# Substitutions in a nanobody designed against a DUF4440 domain-containing protein

Target, a DUF4440 domain-containing protein: MTAAQLQEHLHSLEERLLHPDREKDRKELTSLLASDFKEFCTSGRIFNINQLSHALQTSSARPATMSHFYVTALGEGAALATYHITTANSTSHHSSIWVQRNNRWQMLFHQGTIAA

Starting nanobody, numbered sequentially: QVQLVESGGGMVQPGGSLRLSCAASGFTFDGYYDSWVRRAPGKGPEWVSTINYDGSSISYAESVEGRFTISRDNAKNTLYLQMNSLKPEDTALYYCAKGVDSLGRLLFEYWGQGTQVTVSS

A model of the two together, with the target as the first chain:
Amino acid sequence: MTAAQLQEHLHSLEERLLHPDREKDRKELTSLLASDFKEFCTSGRIFNINQLSHALQTSSARPATMSHFYVTALGEGAALATYHITTANSTSHHSSIWVQRNNRWQMLFHQGTIAA
Amino acid sequence: QVQLVESGGGMVQPGGSLRLSCAASGFTFDGYYDSWVRRAPGKGPEWVSTINYDGSSISYAESVEGRFTISRDNAKNTLYLQMNSLKPEDTALYYCAKGVDSLGRLLFEYWGQGTQVTVSS
């Protein structure tokens, strides 16, 4: 997989997580998360895979768009994705660490920061 | 055990005002974002407004900005939506919801039953 193919692939996975209401089977979204997933939310909560999976199954996201999506390779089977999320009147800056385990890319870590 | 109950809906003429309330009970976690979401007949849910857990950030859908005001009284565990200059297109079932910010988006975990707002002559 080339660097450009990896960027396109991870971008598509992040888009699926951004719009869980578009999934035919939301349970498949859990497969995008590492079992040791951790997120530092802008609210100050720390989520693990169980809390996020439950929320993805039961919640609707507000309208949001992703932009400035870039991937930096961190070595074999590891990548940093950075991007912006824009909602009605706010923008936030995001980073995700993706790892390849068992031939499957999985999100290991995510953190978001509200932009000034 | 947790519960969200909306009230304050009703019928009003165009240009009128209504104040919606959402009473929360049974919640021990206080880091939720509080939101109003509406569903017009035959349409999907439309996000209206959000106030973050400490009140420091408030946002509105473009269609309601300048007319609606979200607020919260933490002592009463009650969320409010003041709706002024109401239009027929504001007719909808209005829900309050509690959510968390996750993966760069607001995910709603709990919903009320809704209160009907009808704007017509």

All structures and binding changes were computed predictions, not measurements.

## 1. p.Tyr53Asn and p.Ser102Tyr

The p.Tyr53Asn/p.Ser102Tyr variant was a worse predicted binder than the starting design, which remained the incumbent. Tyr53 (CDR2) had rested against target Ser43, while Ser102 (CDR3) had hydrogen-bonded to target Glu39 and touched its Phe47. The variant could not be placed reliably, leaving the cause unresolved.

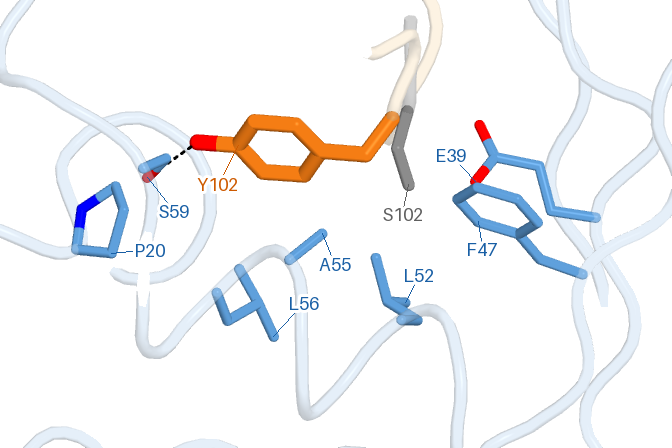
Binder p.Ser102Tyr (old side chain gray, new orange) with target Glu39, Phe47 and Leu52 (blue). Each close-up shows one of several predicted models, with close polar atoms joined by dashes; the description keeps to bonds found in a majority of the models.

## 2. p.Leu107Ile

Carrying p.Leu107Ile, the binder was predicted to attach more firmly and became the incumbent. Both isomers touched target Ala55 from CDR3. Binder Ser59 gained a hydrogen bond to target Arg62, although binder Arg105 lost one to the target's Leu18 backbone and approached its like-charged Arg26. The benefit may have been indirect, with β-branching adjusting the loop.

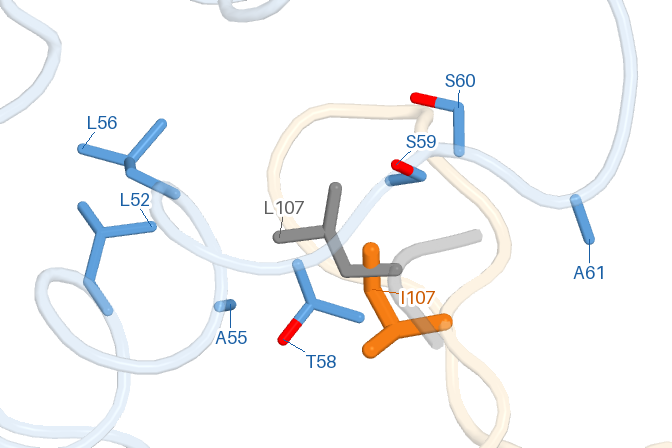
Binder p.Leu107Ile with target Ala55 and Thr58.

## 3. p.Leu103Tyr and p.Gly104Val

Computed against the incumbent, p.Leu103Tyr with p.Gly104Val was strongly negative for binding. No reliable pose emerged. In CDR3, Leu103 had nestled among target Leu17, Leu52, Met107 and His110, with binder Gly104 grazing the adjacent surface. Either larger side chain could have crowded this site.

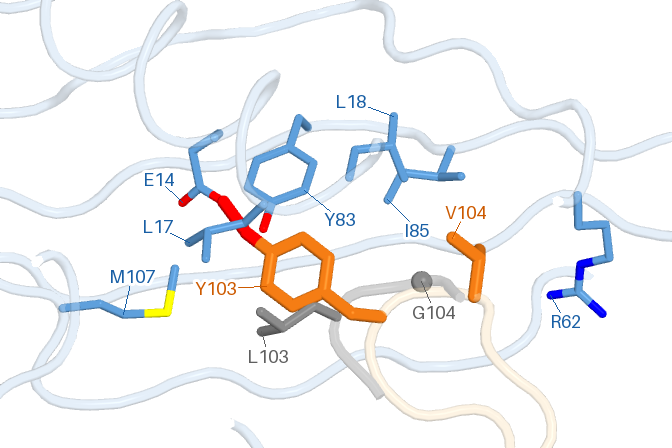
Binder p.Leu103Tyr and p.Gly104Val with target Leu17, Leu18 and Met107.

## 4. p.Phe29Ile and p.Asp30Gly

The p.Phe29Ile/p.Asp30Gly variant was a better predicted binder and replaced the incumbent. Phe29 had touched target Ser43 and Arg45, whereas neither new CDR1 residue made lasting contact. Binder Tyr33 now met target Ser43, and binder Asp101 bonded to that serine's backbone and touched target Cys41. A slimmer CDR1 perhaps let these residues settle closer.

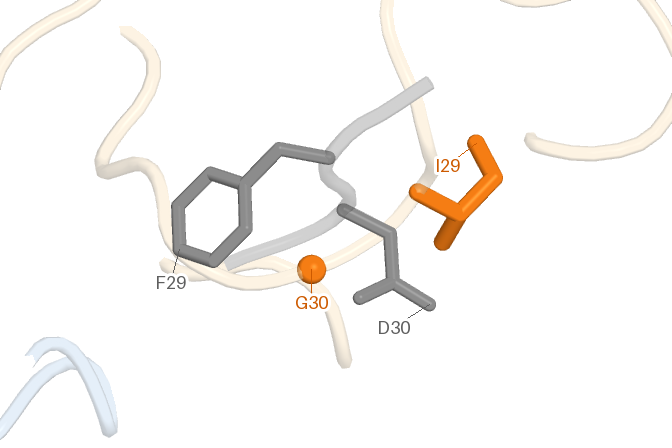
Binder p.Phe29Ile and p.Asp30Gly, with the old binder superimposed on the new pose.

## 5. p.Asp101Glu and p.Arg105Gly

With p.Asp101Glu and p.Arg105Gly, the binder was expected to attach far less firmly. In CDR3, Asp101 had hydrogen-bonded to target Thr42 and Ser43, and Arg105 to target Ala55, Thr58 and Ser60. Both replacements only skimmed the surface. Glutamate may have been too long, and glycine had no side chain to bond with, but their effects were not separated.

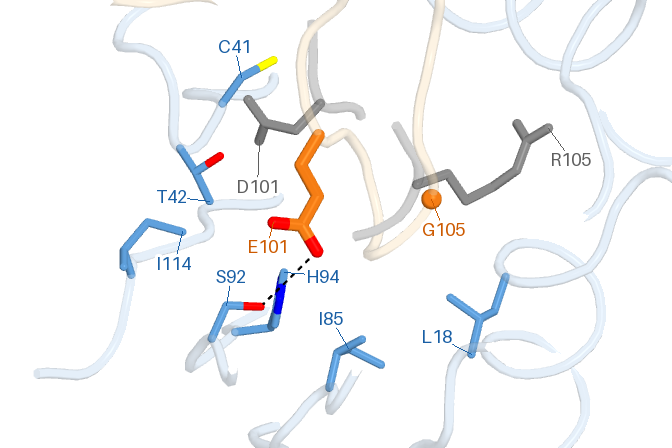
Binder p.Asp101Glu and p.Arg105Gly with target Leu18, Cys41 and Thr42.

## 6. p.Tyr32Trp and p.Val100Tyr

The computed effect of p.Tyr32Trp with p.Val100Tyr was positive for binding, and both were carried forward. Trp32 (CDR1) lay against target Arg45, which tyrosine had only brushed, plausibly because the broader ring suited arginine's flat cation. Position 100 (CDR3) kept its contacts with target Arg45 and Phe47. Binder Gly31 and Ser57 gained hydrogen bonds to target Arg45 and Ser90, respectively.

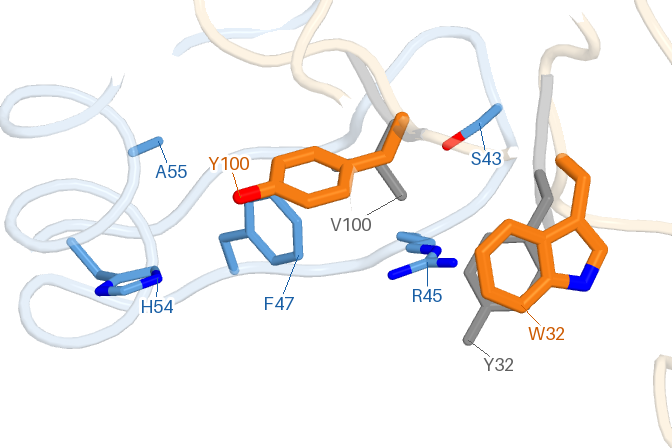
Binder p.Tyr32Trp and p.Val100Tyr with target Arg45 and Phe47.

## 7. p.Arg105Lys and p.Leu106Phe

The p.Arg105Lys/p.Leu106Phe variant was a far worse predicted binder than the incumbent. Lysine kept the charge but lost arginine's hydrogen bonds, suggesting that they required the forked guanidinium group. Next along CDR3, Phe106 lost leucine's backbone pairing with target Ala61 and scarcely reached target Arg62.

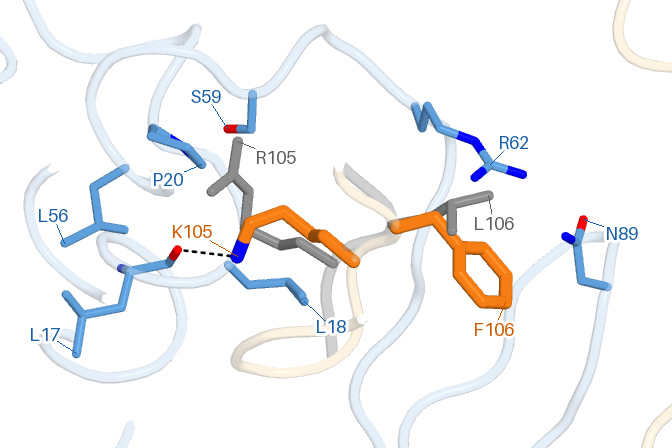
Binder p.Arg105Lys and p.Leu106Phe with target Leu18, Pro20 and Arg62.

## 8. p.Ser56Gly and p.Glu109Lys

Carrying p.Ser56Gly and p.Glu109Lys, the binder was predicted to hold much less firmly. The CDR3 charge reversal removed Glu109's salt bridge to target Arg45. In CDR2, Ser56 had made little contact, but neighbouring Ser57 now lost target Ser90 and Ile114. Either disruption could have contributed.

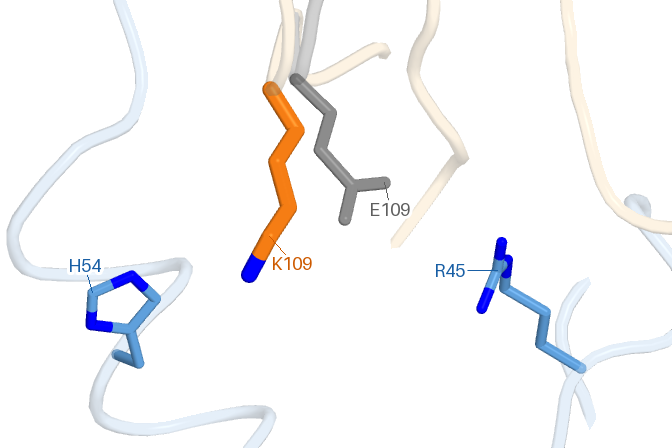
Binder p.Glu109Lys with target Arg45 and His54.

## 9. p.Ser102Phe

Computed against the incumbent, p.Ser102Phe was roughly flat for binding and was not retained. The ring exchanged serine's hydrogen bond to target Glu39 for wider packing, including target Phe37, Leu52 and Ala55, while binder Trp32 lost target Arg45. Gains and losses apparently cancelled.

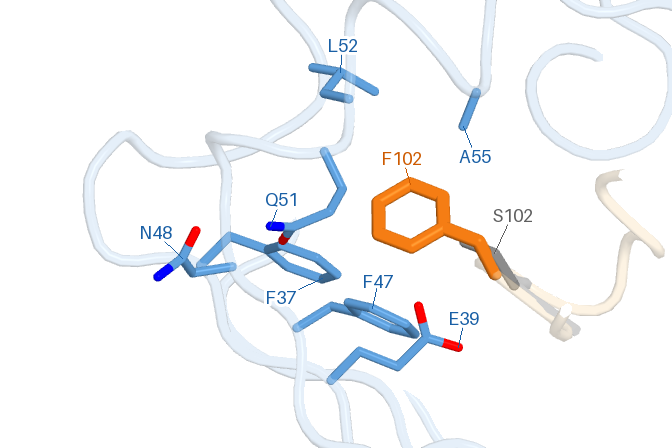
Binder p.Ser102Phe with target Phe37, Glu39 and Phe47.

## 10. p.Ser102Thr and p.Arg105Gly

The p.Ser102Thr/p.Arg105Gly variant was a much poorer predicted binder than the incumbent. It had no dependable pose. As in variant 5, glycine removed the side chain that had bonded to target Ala55, Thr58 and Ser60, a likely cost, although threonine's role remained unknown.

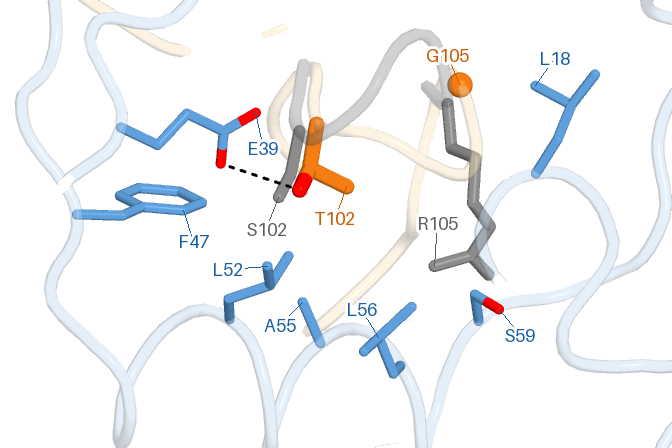
Binder p.Ser102Thr and p.Arg105Gly with target Leu18, Glu39 and Phe47.

## 11. p.Ser57Asp

With p.Ser57Asp, the binder was expected to attach about as firmly, so the incumbent stood. Like serine, aspartate hydrogen-bonded to target Ser90 and touched target Ile114, suggesting that either small polar residue served this CDR2 position.

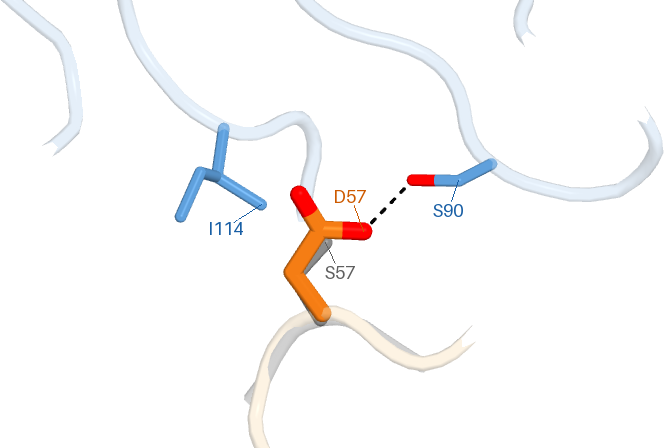
Binder p.Ser57Asp with target Ser90 and Ile114.

## 12. p.Tyr100Phe

The computed outcome of p.Tyr100Phe was essentially neutral for binding, and tyrosine stayed. Phenylalanine preserved the packing against target Arg45 and Phe47 and added target Ala55, so the hydroxyl appeared dispensable.

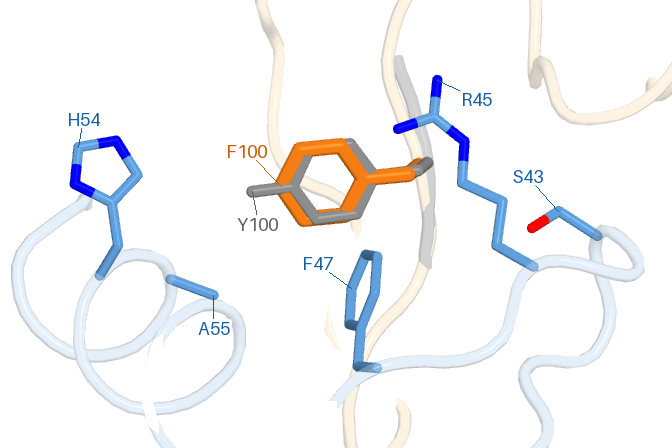
Binder p.Tyr100Phe with target Arg45, Phe47 and Ala55.

## 13. p.Tyr100Trp and p.Leu103Met

The p.Tyr100Trp/p.Leu103Met variant was modelled as a far worse binder than the incumbent. Trp100 traded target Phe47 for target Ser43, and binder Trp32 lost target Arg45, whereas Met103 kept leucine's partners. Excess bulk at position 100 was plausible, but methionine's flexibility could also have mattered.

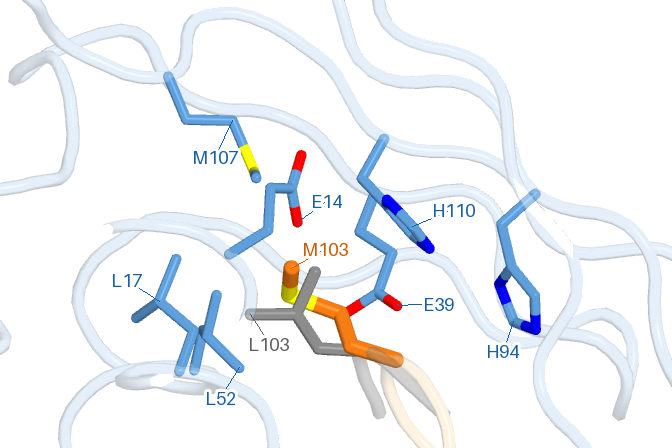
Binder p.Leu103Met with target Leu17, Leu52, Met107 and His110.

## 14. p.Ser56Phe and p.Asp101Lys

Carrying p.Ser56Phe and p.Asp101Lys, the binder was predicted to attach far more weakly. Its placement was uncertain. Lysine's side chain could not accept the hydrogen bonds that target Thr42 and Ser43 had offered aspartate. A bulky Phe56 near target Ile114 may have added strain.

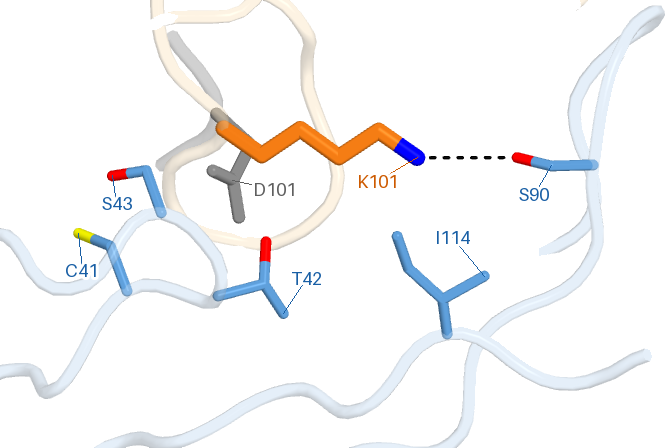
Binder p.Asp101Lys with target Cys41, Thr42 and Ser43.

## 15. p.Leu106Ile and p.Ile107Val

Computed against the incumbent, p.Leu106Ile with p.Ile107Val was sharply negative for binding. Ile106 retained target Arg62 but lost the backbone hydrogen bond to target Ala61, and position 107 moved from target Thr58 to target Ala55. These conservative substitutions may together have misaligned CDR3.

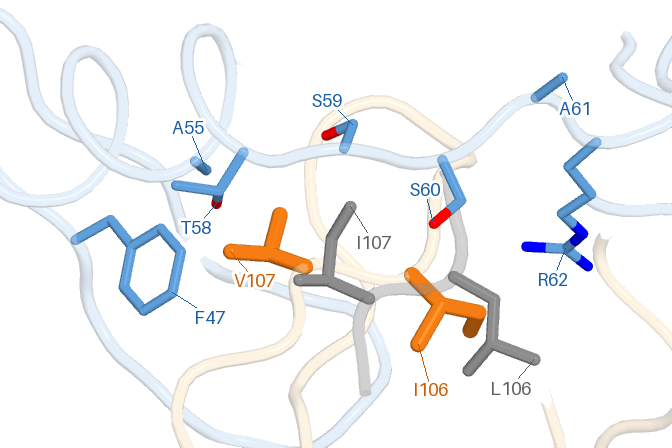
Binder p.Leu106Ile and p.Ile107Val with target Thr58, Ala61 and Arg62.

## 16. p.Tyr53His and p.Tyr100Val

The p.Tyr53His/p.Tyr100Val variant was a better predicted binder and became the incumbent. Neither residue at position 53 made persistent contact, the restored Val100 still met target Arg45 and Phe47, and binder Glu109 lost its salt bridge. The contacts did not explain the gain, but neither that bridge nor a ring at position 100 appeared essential.

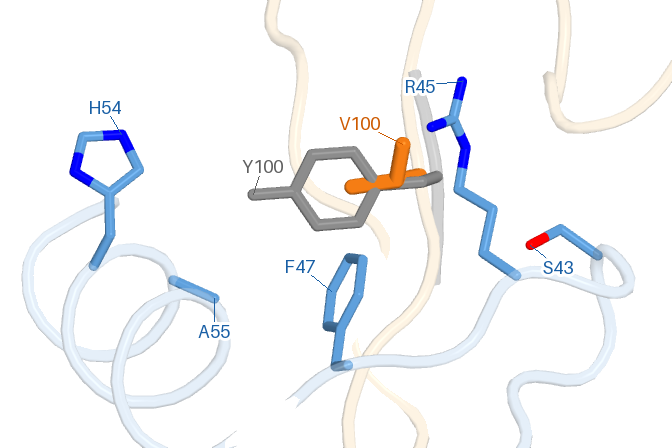
Binder p.Tyr100Val with target Arg45 and Phe47.

## 17. p.Thr50Val and p.Arg105Leu

With p.Thr50Val and p.Arg105Leu, the binder was expected to hold far less firmly. Position 50 (CDR2) made only glancing contact in either form. Leu105 touched target Pro20 and Leu56 but lacked arginine's hydrogen bonds, and the pose shifted. Hydrophobic packing seemingly could not replace that polar anchor, though its loss was not tested alone.

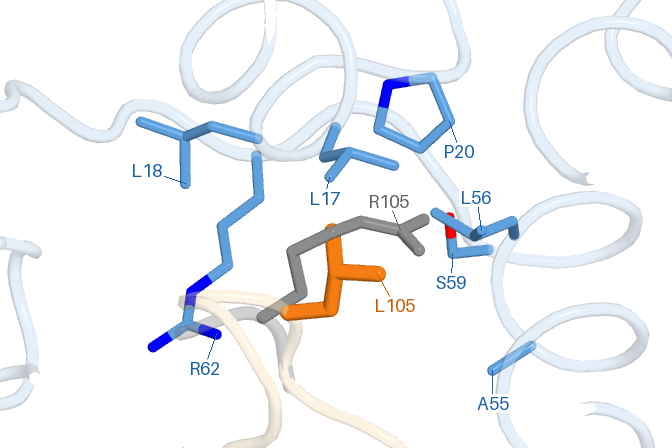
Binder p.Arg105Leu with target Pro20, Ala55 and Leu56.

## 18. p.Trp32Tyr and p.Val100Pro

The computed effect of p.Trp32Tyr with p.Val100Pro was negative for binding. Tyr32 only grazed target Arg45, and binder Gly31 lost its bond to that residue, mirroring variant 6. Pro100 kept valine's contacts but may have constrained CDR3, where Leu106 lost its backbone pairing with target Ala61.

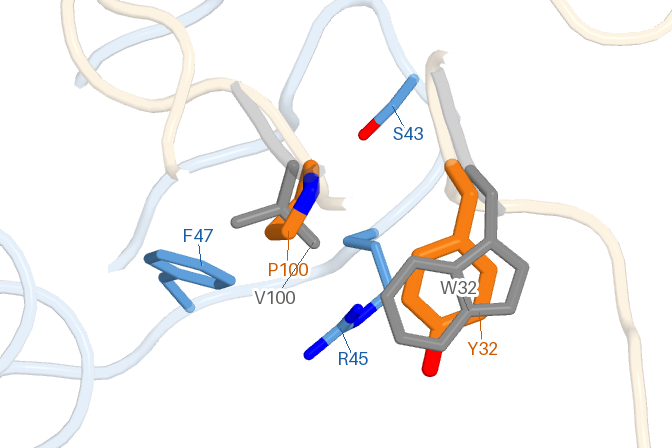
Binder p.Trp32Tyr and p.Val100Pro with target Ser43, Arg45 and Phe47.

## Final design and target preferences

Variant 16 was the best overall: QVQLVESGGGMVQPGGSLRLSCAASGFTIGGWYDSWVRRAPGKGPEWVSTINHDGSSISYAESVEGRFTISRDNAKNTLYLQMNSLKPEDTALYYCAKGVDSLGRLIFEYWGQGTQVTVSS

It carried p.Phe29Ile, p.Asp30Gly, p.Tyr32Trp, p.Tyr53His and p.Leu107Ile, had a confidently modelled interface, and was predicted to bind far better than the starting design.

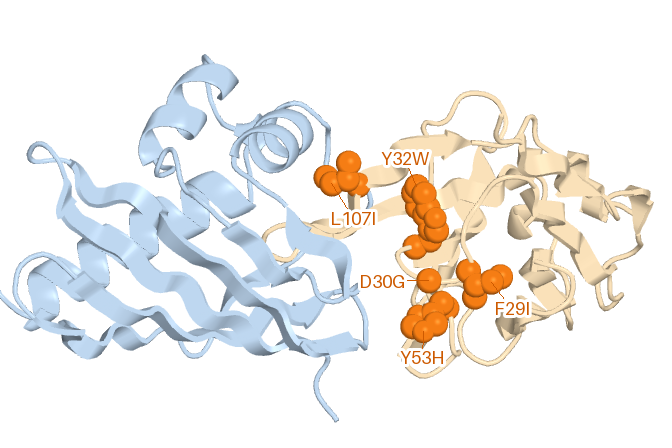
The final complex, with the target pale blue, the binder pale orange and substituted side chains as orange spheres.

The predictions favored an interface carried by CDR3: a short hydrogen-bond acceptor, Asp101, for target Thr42 and Ser43; aliphatic Leu103, beside Gly104, for the patch around target Leu17 and Met107; Arg105 to donate bonds to the target's Ala55 and Thr58 backbone; and Leu106, followed by Ile107, to pair with target Ala61. Around target Arg45 and Phe47, they favored tryptophan at binder position 32, with valine sufficient at 100. Smaller residues at 29 and 30 helped jointly, while 57 tolerated aspartate and 102 phenylalanine.

They disfavored replacing binder Arg105 or Leu106, lengthening Asp101, reversing the charge at 101 or 109, enlarging 103 and 104, and placing tryptophan or proline at 100. Each caution came from paired substitutions, so individual contributions remained inferences.